Substitutions in a minibinder against a phage DUF7448 protein

The binder covers a surface of loops and short strands, rich in tyrosine, serine and acidic residues, on a DUF7448 domain-containing protein from unclassified Caudoviricetes. All structures and changes in binding described here are computed, and none is confirmed by measurement.

Target sequence: MSEQGEYVYEQLIGKTFDKVYQNGDVIYFEQDGEVVYKLAHDQSCCEHVYIESVVGDLNDLTGQPLYIAEVVYQDASEEADSDGYVPDSATWSFFKFATIKGYVDVRFHGSSNGYYSETAELFEKGSWGFNYV

Starting binder, 94 residues: NFLANPNLSKEEIQRIMMAIAKMTKALIKMLHDEDVDPDLRKRLNKYRKKMQMGEATEEDADELVRVLRKLIPQVPDRPEIVELIQQIIALVQQ

Helix 1 of the binder lies against target D42 to C45, Y116 and W128. Helix 2 follows the target loop from G114 to T119 and reaches the strands carrying Y73 to D75 and S89 to T91. Every substitution is in the binder. Each trial builds on the best design so far, called the reference, and is compared with it.

Trial 1 is K29H, in helix 1, and predicted binding worsens sharply. K29 forms a salt bridge with target D42, hydrogen bonds to the backbone of Q43 and rests against S44. The variant has no reliable pose. Histidine is shorter and mostly neutral, so it probably cannot supply the reach and charge that this site uses. K29 stays.

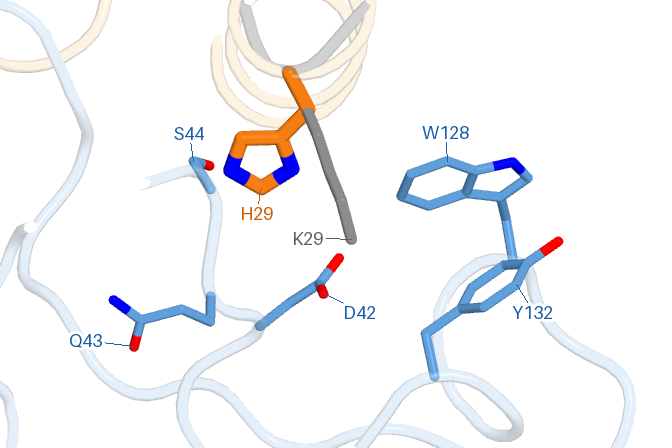
K29H laid onto the earlier pose near target D42, Q43 and S44, with the old side chain gray, the new one orange and target residues blue. Only one of the repeated predictions is pictured each time, with dashes for its possible hydrogen bonds; the description keeps to bonds found in a majority of the models.

Trial 2 makes K25L, one turn earlier. In simulations of the complex, it binds far less favorably than the reference. K25 hydrogen bonds to target S44 and the backbone of D42, and lies against D42 and S117. Leucine has no side-chain donor for these bonds, which may be why the variant cannot be placed with confidence. K25 stays.

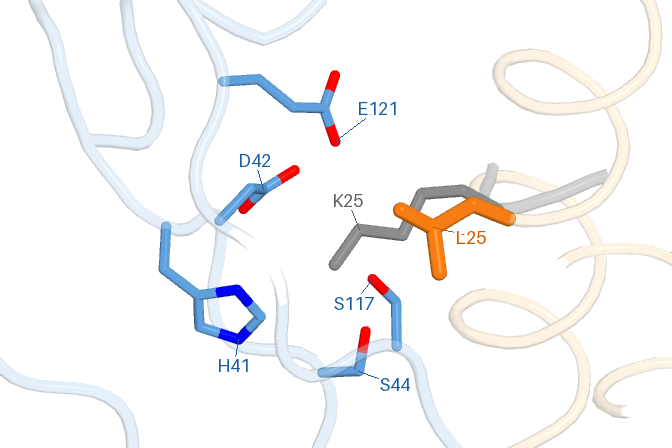
K25L laid onto the earlier pose, near target D42, S44 and S117.

The N45H variant of trial 3 should bind much less tightly than the reference. Binder N45, in helix 2, nestles against target G114, Y115 and Y116 and hydrogen bonds to the backbones of G114 and Y116. No dependable pose emerges with histidine, whose ring is plausibly too bulky for such a close approach to the main chain. N45 stays.

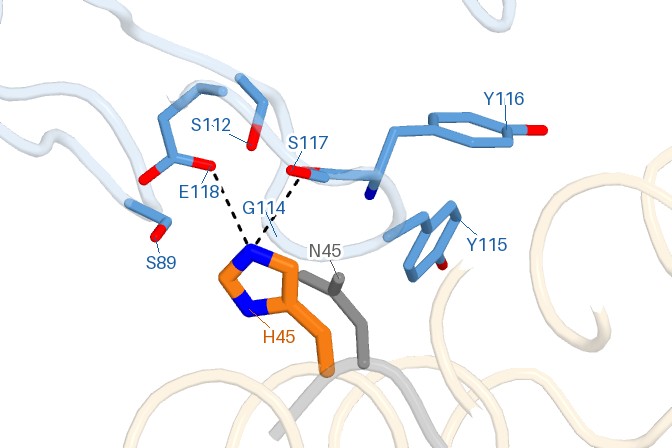
N45H beside target G114, Y115 and Y116.

Trial 4 concerns K42A, and computed binding worsens. Binder K42, also in helix 2, lies against target Y115. Alanine removes both the long chain that covers the ring and a positive charge facing an acidic protein. Either loss could matter, and the variant's placement is too uncertain to say which. K42 stays.

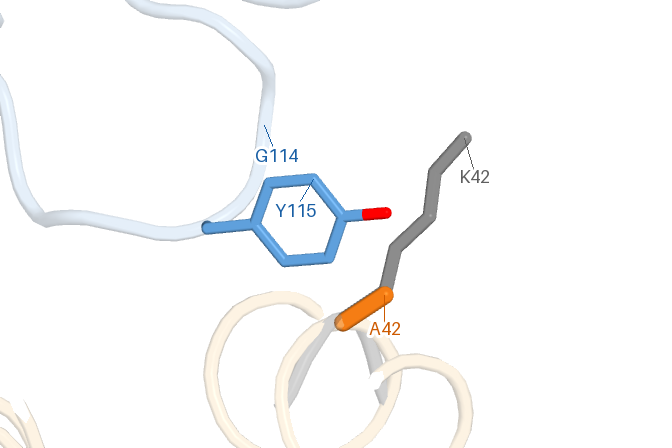
K42A laid onto the earlier pose, near target G114 and Y115.

In trial 5, the modelled K22M variant binds less favorably than the reference. K22, in helix 1, only grazes target E121. M22 sits against target Y67, but the binder has moved to a different pose, so this is no simple addition to the old interface. The change is dropped.

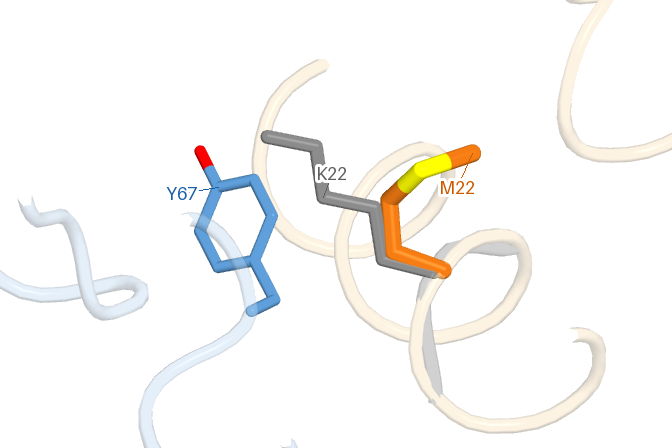
K22M near target Y67, with the old binder laid onto the new pose.

The A19E variant of trial 6 should bind much more tightly than the reference. Neither side chain at this helix 1 position makes a lasting target contact. Elsewhere, binder N45 loses its packing on target G114 and its bond to the Y116 backbone, and binder K49 loses its bond to S89. The contacts do not explain the gain. A19E enters the reference.

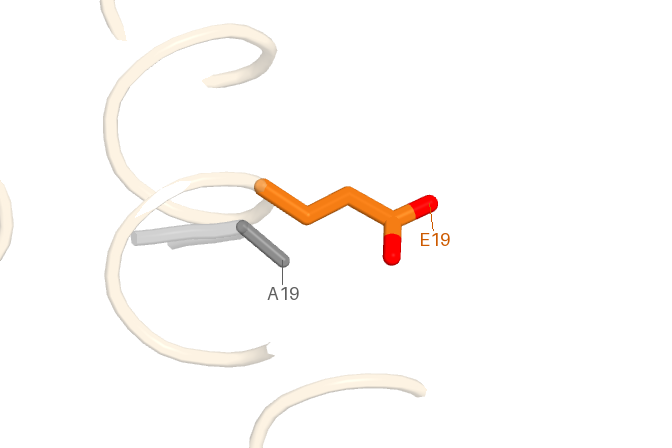
A19E, with no target residue close enough to be drawn.

Trial 7 is I28Q, in helix 1, and predicted binding worsens. I28 packs against target Y116, whereas Q28 hydrogen bonds to the backbone of Y115. Binder N45 regains contact with target G114, and binder K49 gains bonds to S89 and the A90 backbone. The added polar contacts may not repay the lost cover on the tyrosine. The reference keeps I28.

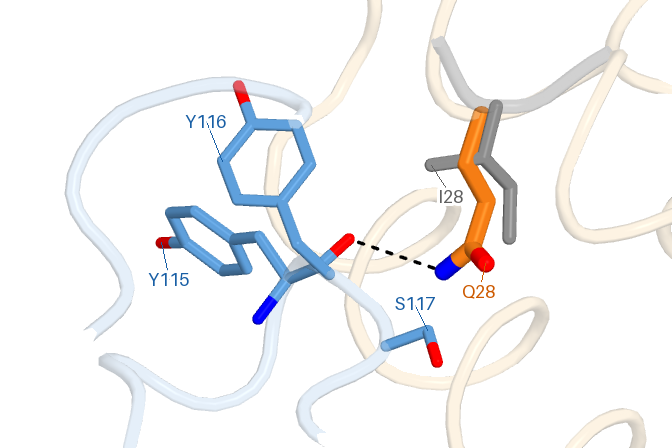
I28Q beside target Y115, Y116 and S117.

Trial 8 pairs R41Y with R48A, and the simulated variant binds far less favorably than the reference. These helix 2 arginines rest on target Y115 and S117, respectively. With both long, positive side chains replaced, no trustworthy pose is found. The loss cannot be assigned to either substitution, and neither is kept.

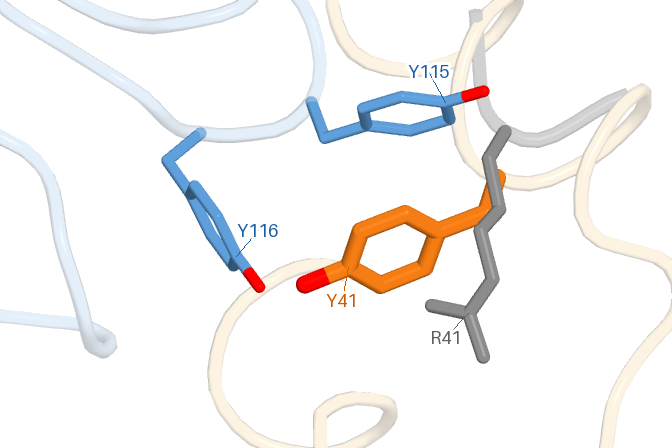
R41Y beside target Y115 and Y116.

The variant of trial 9, with A26Y and R78S, should bind more tightly than the reference. A26, in helix 1, touches target W128. Y26 keeps that contact, offers an aromatic face and adds a hydrogen bond to the W128 backbone, although binder K25 loses its bond to target S44. Loop position 78 has no persistent target contact before or after. Tyrosine is the more visible explanation, but its effect is not isolated. Both substitutions carry forward.

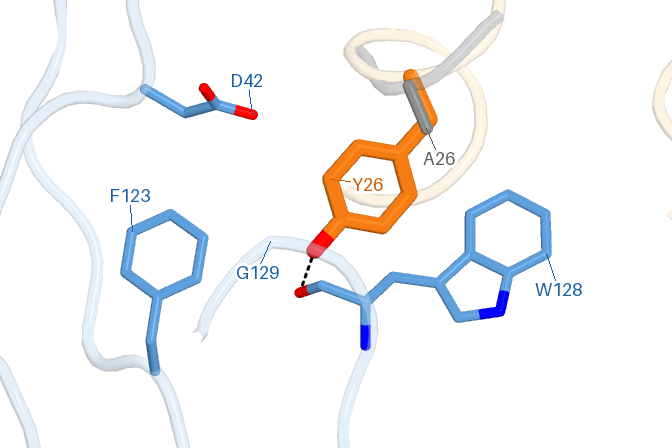
A26Y near target D42, F123, W128 and G129.

Trial 10 combines I28Q with G54L, and predicted binding improves. This time Q28 bonds to the backbone of target Y115 while keeping the Y116 packing that isoleucine had. In the loop after helix 2, G54 makes no lasting contact, whereas L54 reaches target G5 and Y7. Binder M18 gains contact with target Y73, binder K25 with D42, and binder K42 forms a salt bridge with D88. Binder N45 stops packing against target Y115 and Y116.

Since I28Q alone fares worse in trial 7, the new hydrophobic contact from L54 is a tempting explanation. However, the background and the contacts of Q28 also differ, so the credit belongs to the pair. Both enter the reference.

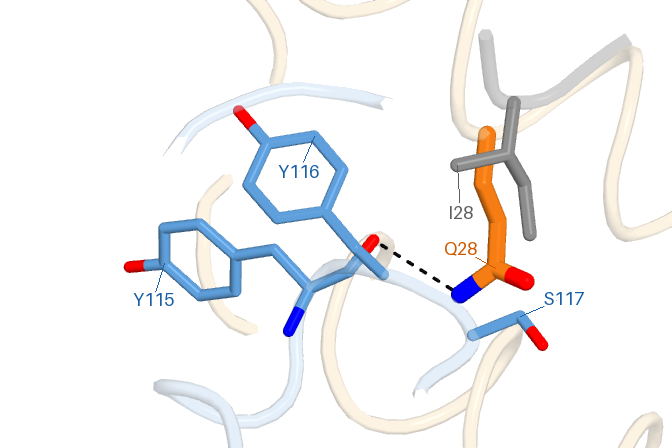
I28Q with target Y115, Y116 and S117.

Trial 11 makes R41E and R48L, and the modelled variant binds less favorably than the reference. E41 only brushes target Y115, where arginine packed, while L48 maintains contact with S117. Helix 1 gains some contacts, but helix 2 loses the salt bridge from K42 to target D88 and the bonds from N45 to target S89 and from K49 to target S77. Making this helix less positive probably suits the acidic surface poorly. Both arginines stay.

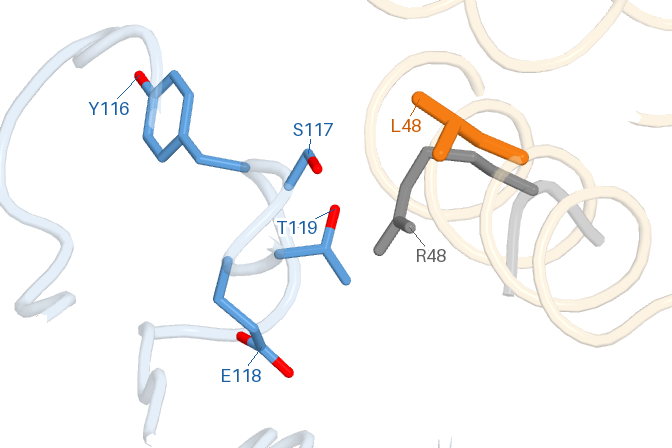
R48L beside target Y116, S117, E118 and T119.

The K49F variant of trial 12 should bind much less tightly than the reference. K49, in helix 2, forms salt bridges with target D75 and E118 and hydrogen bonds to S77, S89, T91 and the A90 backbone. F49 merely lies against D75 and T91, and the bridge from binder K42 to target D88 also goes. A nonpolar ring likely leaves this cluster of oxygens without a partner, a cost that renewed packing by binder N45 does not offset. K49 stays.

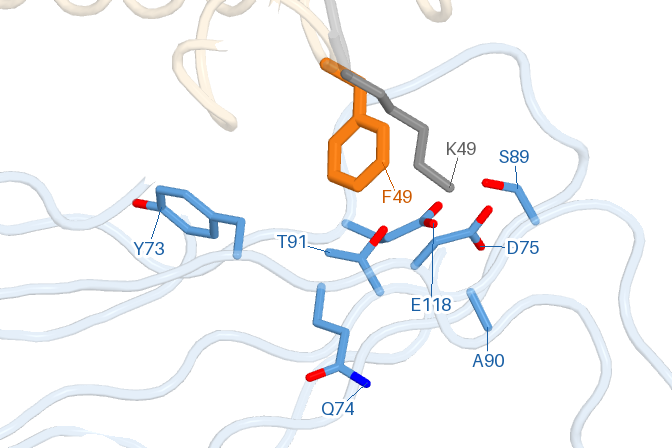
K49F among target D75, S89, A90, T91 and E118.

Trial 13 restores two starting residues with Y26A and Q28I, and computed binding worsens. A26 still touches target W128 and I28 still covers Y116, but the bond to the Y115 backbone disappears. Binder K25 shifts from target D42 toward H41, T119 and E121, and binder K42 loses target D88. Y26 and Q28 appear useful together in this background, though their shares are unresolved. Both stay.

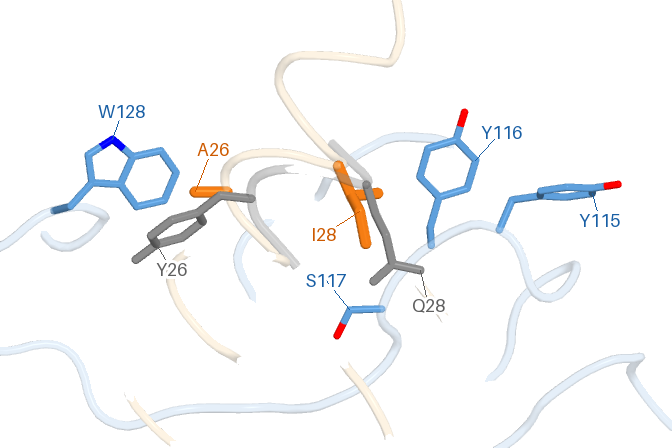
Q28I and Y26A near target Y115, Y116, S117 and W128.

In trial 14, the simulated variant with K22R and M53S binds about as favorably as the reference. Position 22 trades a glancing contact with target E121 for one with W128. M53, at the end of helix 2, lies across target Y73, Q74 and D75, while S53 only skims G5 and Y73. The methionine's packing may be dispensable, or the arginine may compensate for it. The reference is unchanged.

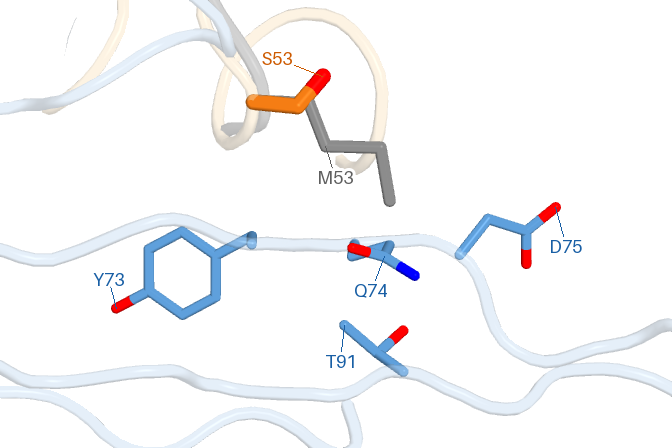
M53S near target Y73, Q74, D75 and T91.

The R15E variant of trial 15 should bind about as well as the reference. Both side chains, in helix 1, lie against target Y7. Glutamate adds a hydrogen bond to it, while binder M18 loses contact with target Y73. This edge of the interface seems to tolerate either charge. R15 stays.

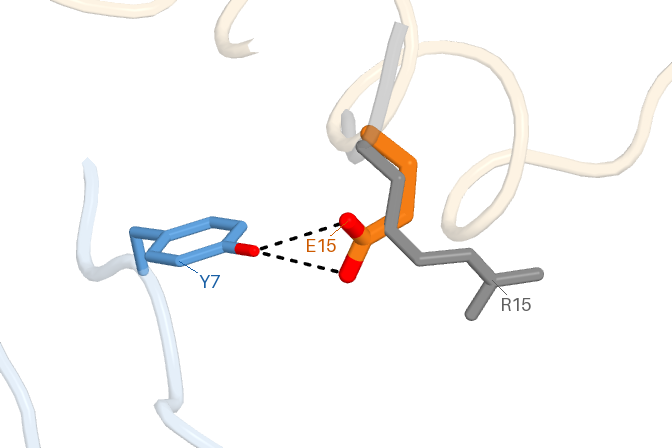
R15E beside target Y7.

Trial 16 joins K22D with R41Y, and predicted binding worsens. D22 gives up the faint contact with target E121, while Y41 packs against target Y115 as arginine does. Binder K25 leaves target D42 for a salt bridge with E121, and binder N45 loses its bond to the G114 backbone. Tyrosine can thus be accommodated at position 41, and the cost may lie in the reduced positive charge or the displaced K25. Neither substitution is kept.

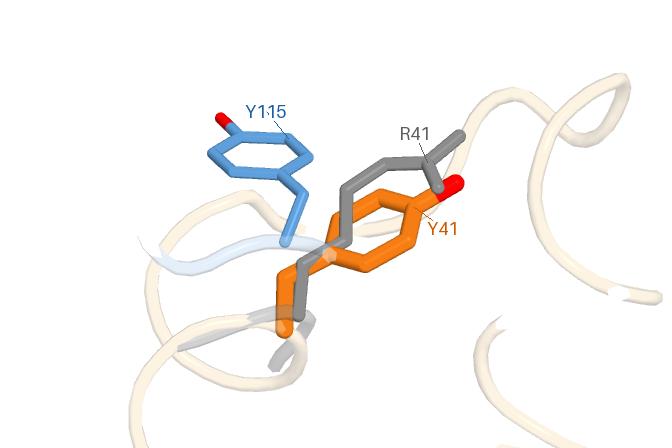
R41Y beside target Y115.

Trial 17 makes Q28Y, and the modelled variant binds far less favorably than the reference. Q28 bonds to the backbone of target Y115 and rests on Y116, while the tyrosine variant has no convincing pose. Both isoleucine and glutamine fit here, so a large, rigid ring probably crowds the loop. Q28 stays.

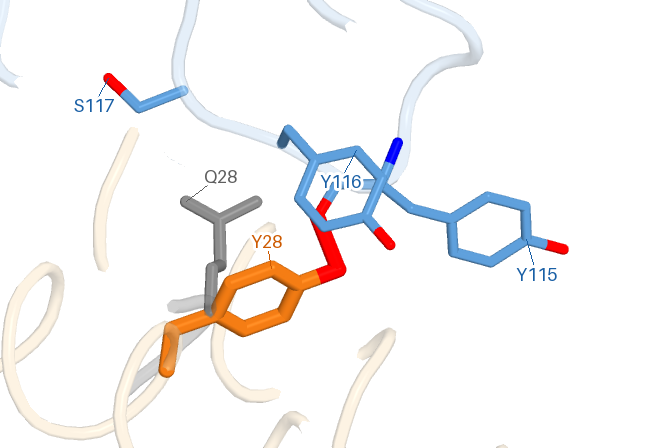
Q28Y near target Y115, Y116 and S117.

The best design is that of trial 10, carrying A19E, A26Y, I28Q, G54L and R78S. Its interface is modelled with confidence, and it is predicted to bind far better than the start.

Final binder: NFLANPNLSKEEIQRIMMEIAKMTKYLQKMLHDEDVDPDLRKRLNKYRKKMQMLEATEEDADELVRVLRKLIPQVPDSPEIVELIQQIIALVQQ

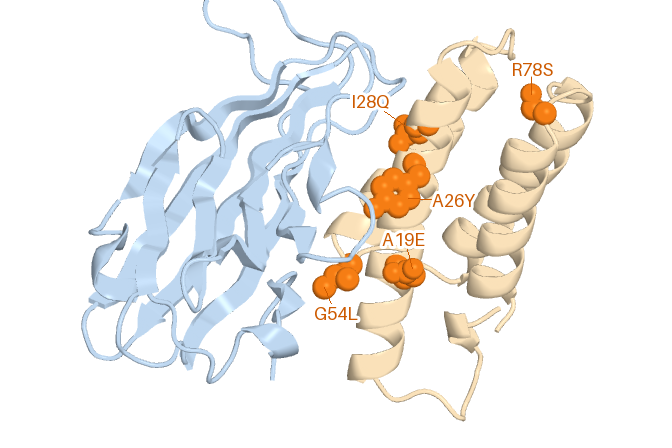
The whole final complex, with the target pale blue, the binder pale orange and side chains that differ from the start shown as orange spheres.

The predictions favor a binder that meets this target's acidic and hydroxyl groups with long, positive side chains. Binder K25 and K29 hold the target loop from D42 to S44, and binder K49 serves the cluster around target D75 and E118. Along the target loop from G114 to S117, they favor a compact amide at binder position 45, lysine at 42 and, on evidence from paired changes only, arginines at 41 and 48. Binder H32 and Q52 also contact the target but are untested.

Around this polar center, the favored combination has binder Y26 against target W128, binder L54 against target G5 and Y7, and binder Q28 against target Y116, though glutamine alone is unfavorable in an earlier background. Binder E19 is strongly favored without an evident contact. Position 15 appears permissive, and 53 may be. The predictions argue against replacing the interface lysines with uncharged residues, putting rings at binder positions 28, 45 or 49, and stripping positive charge from helix 2.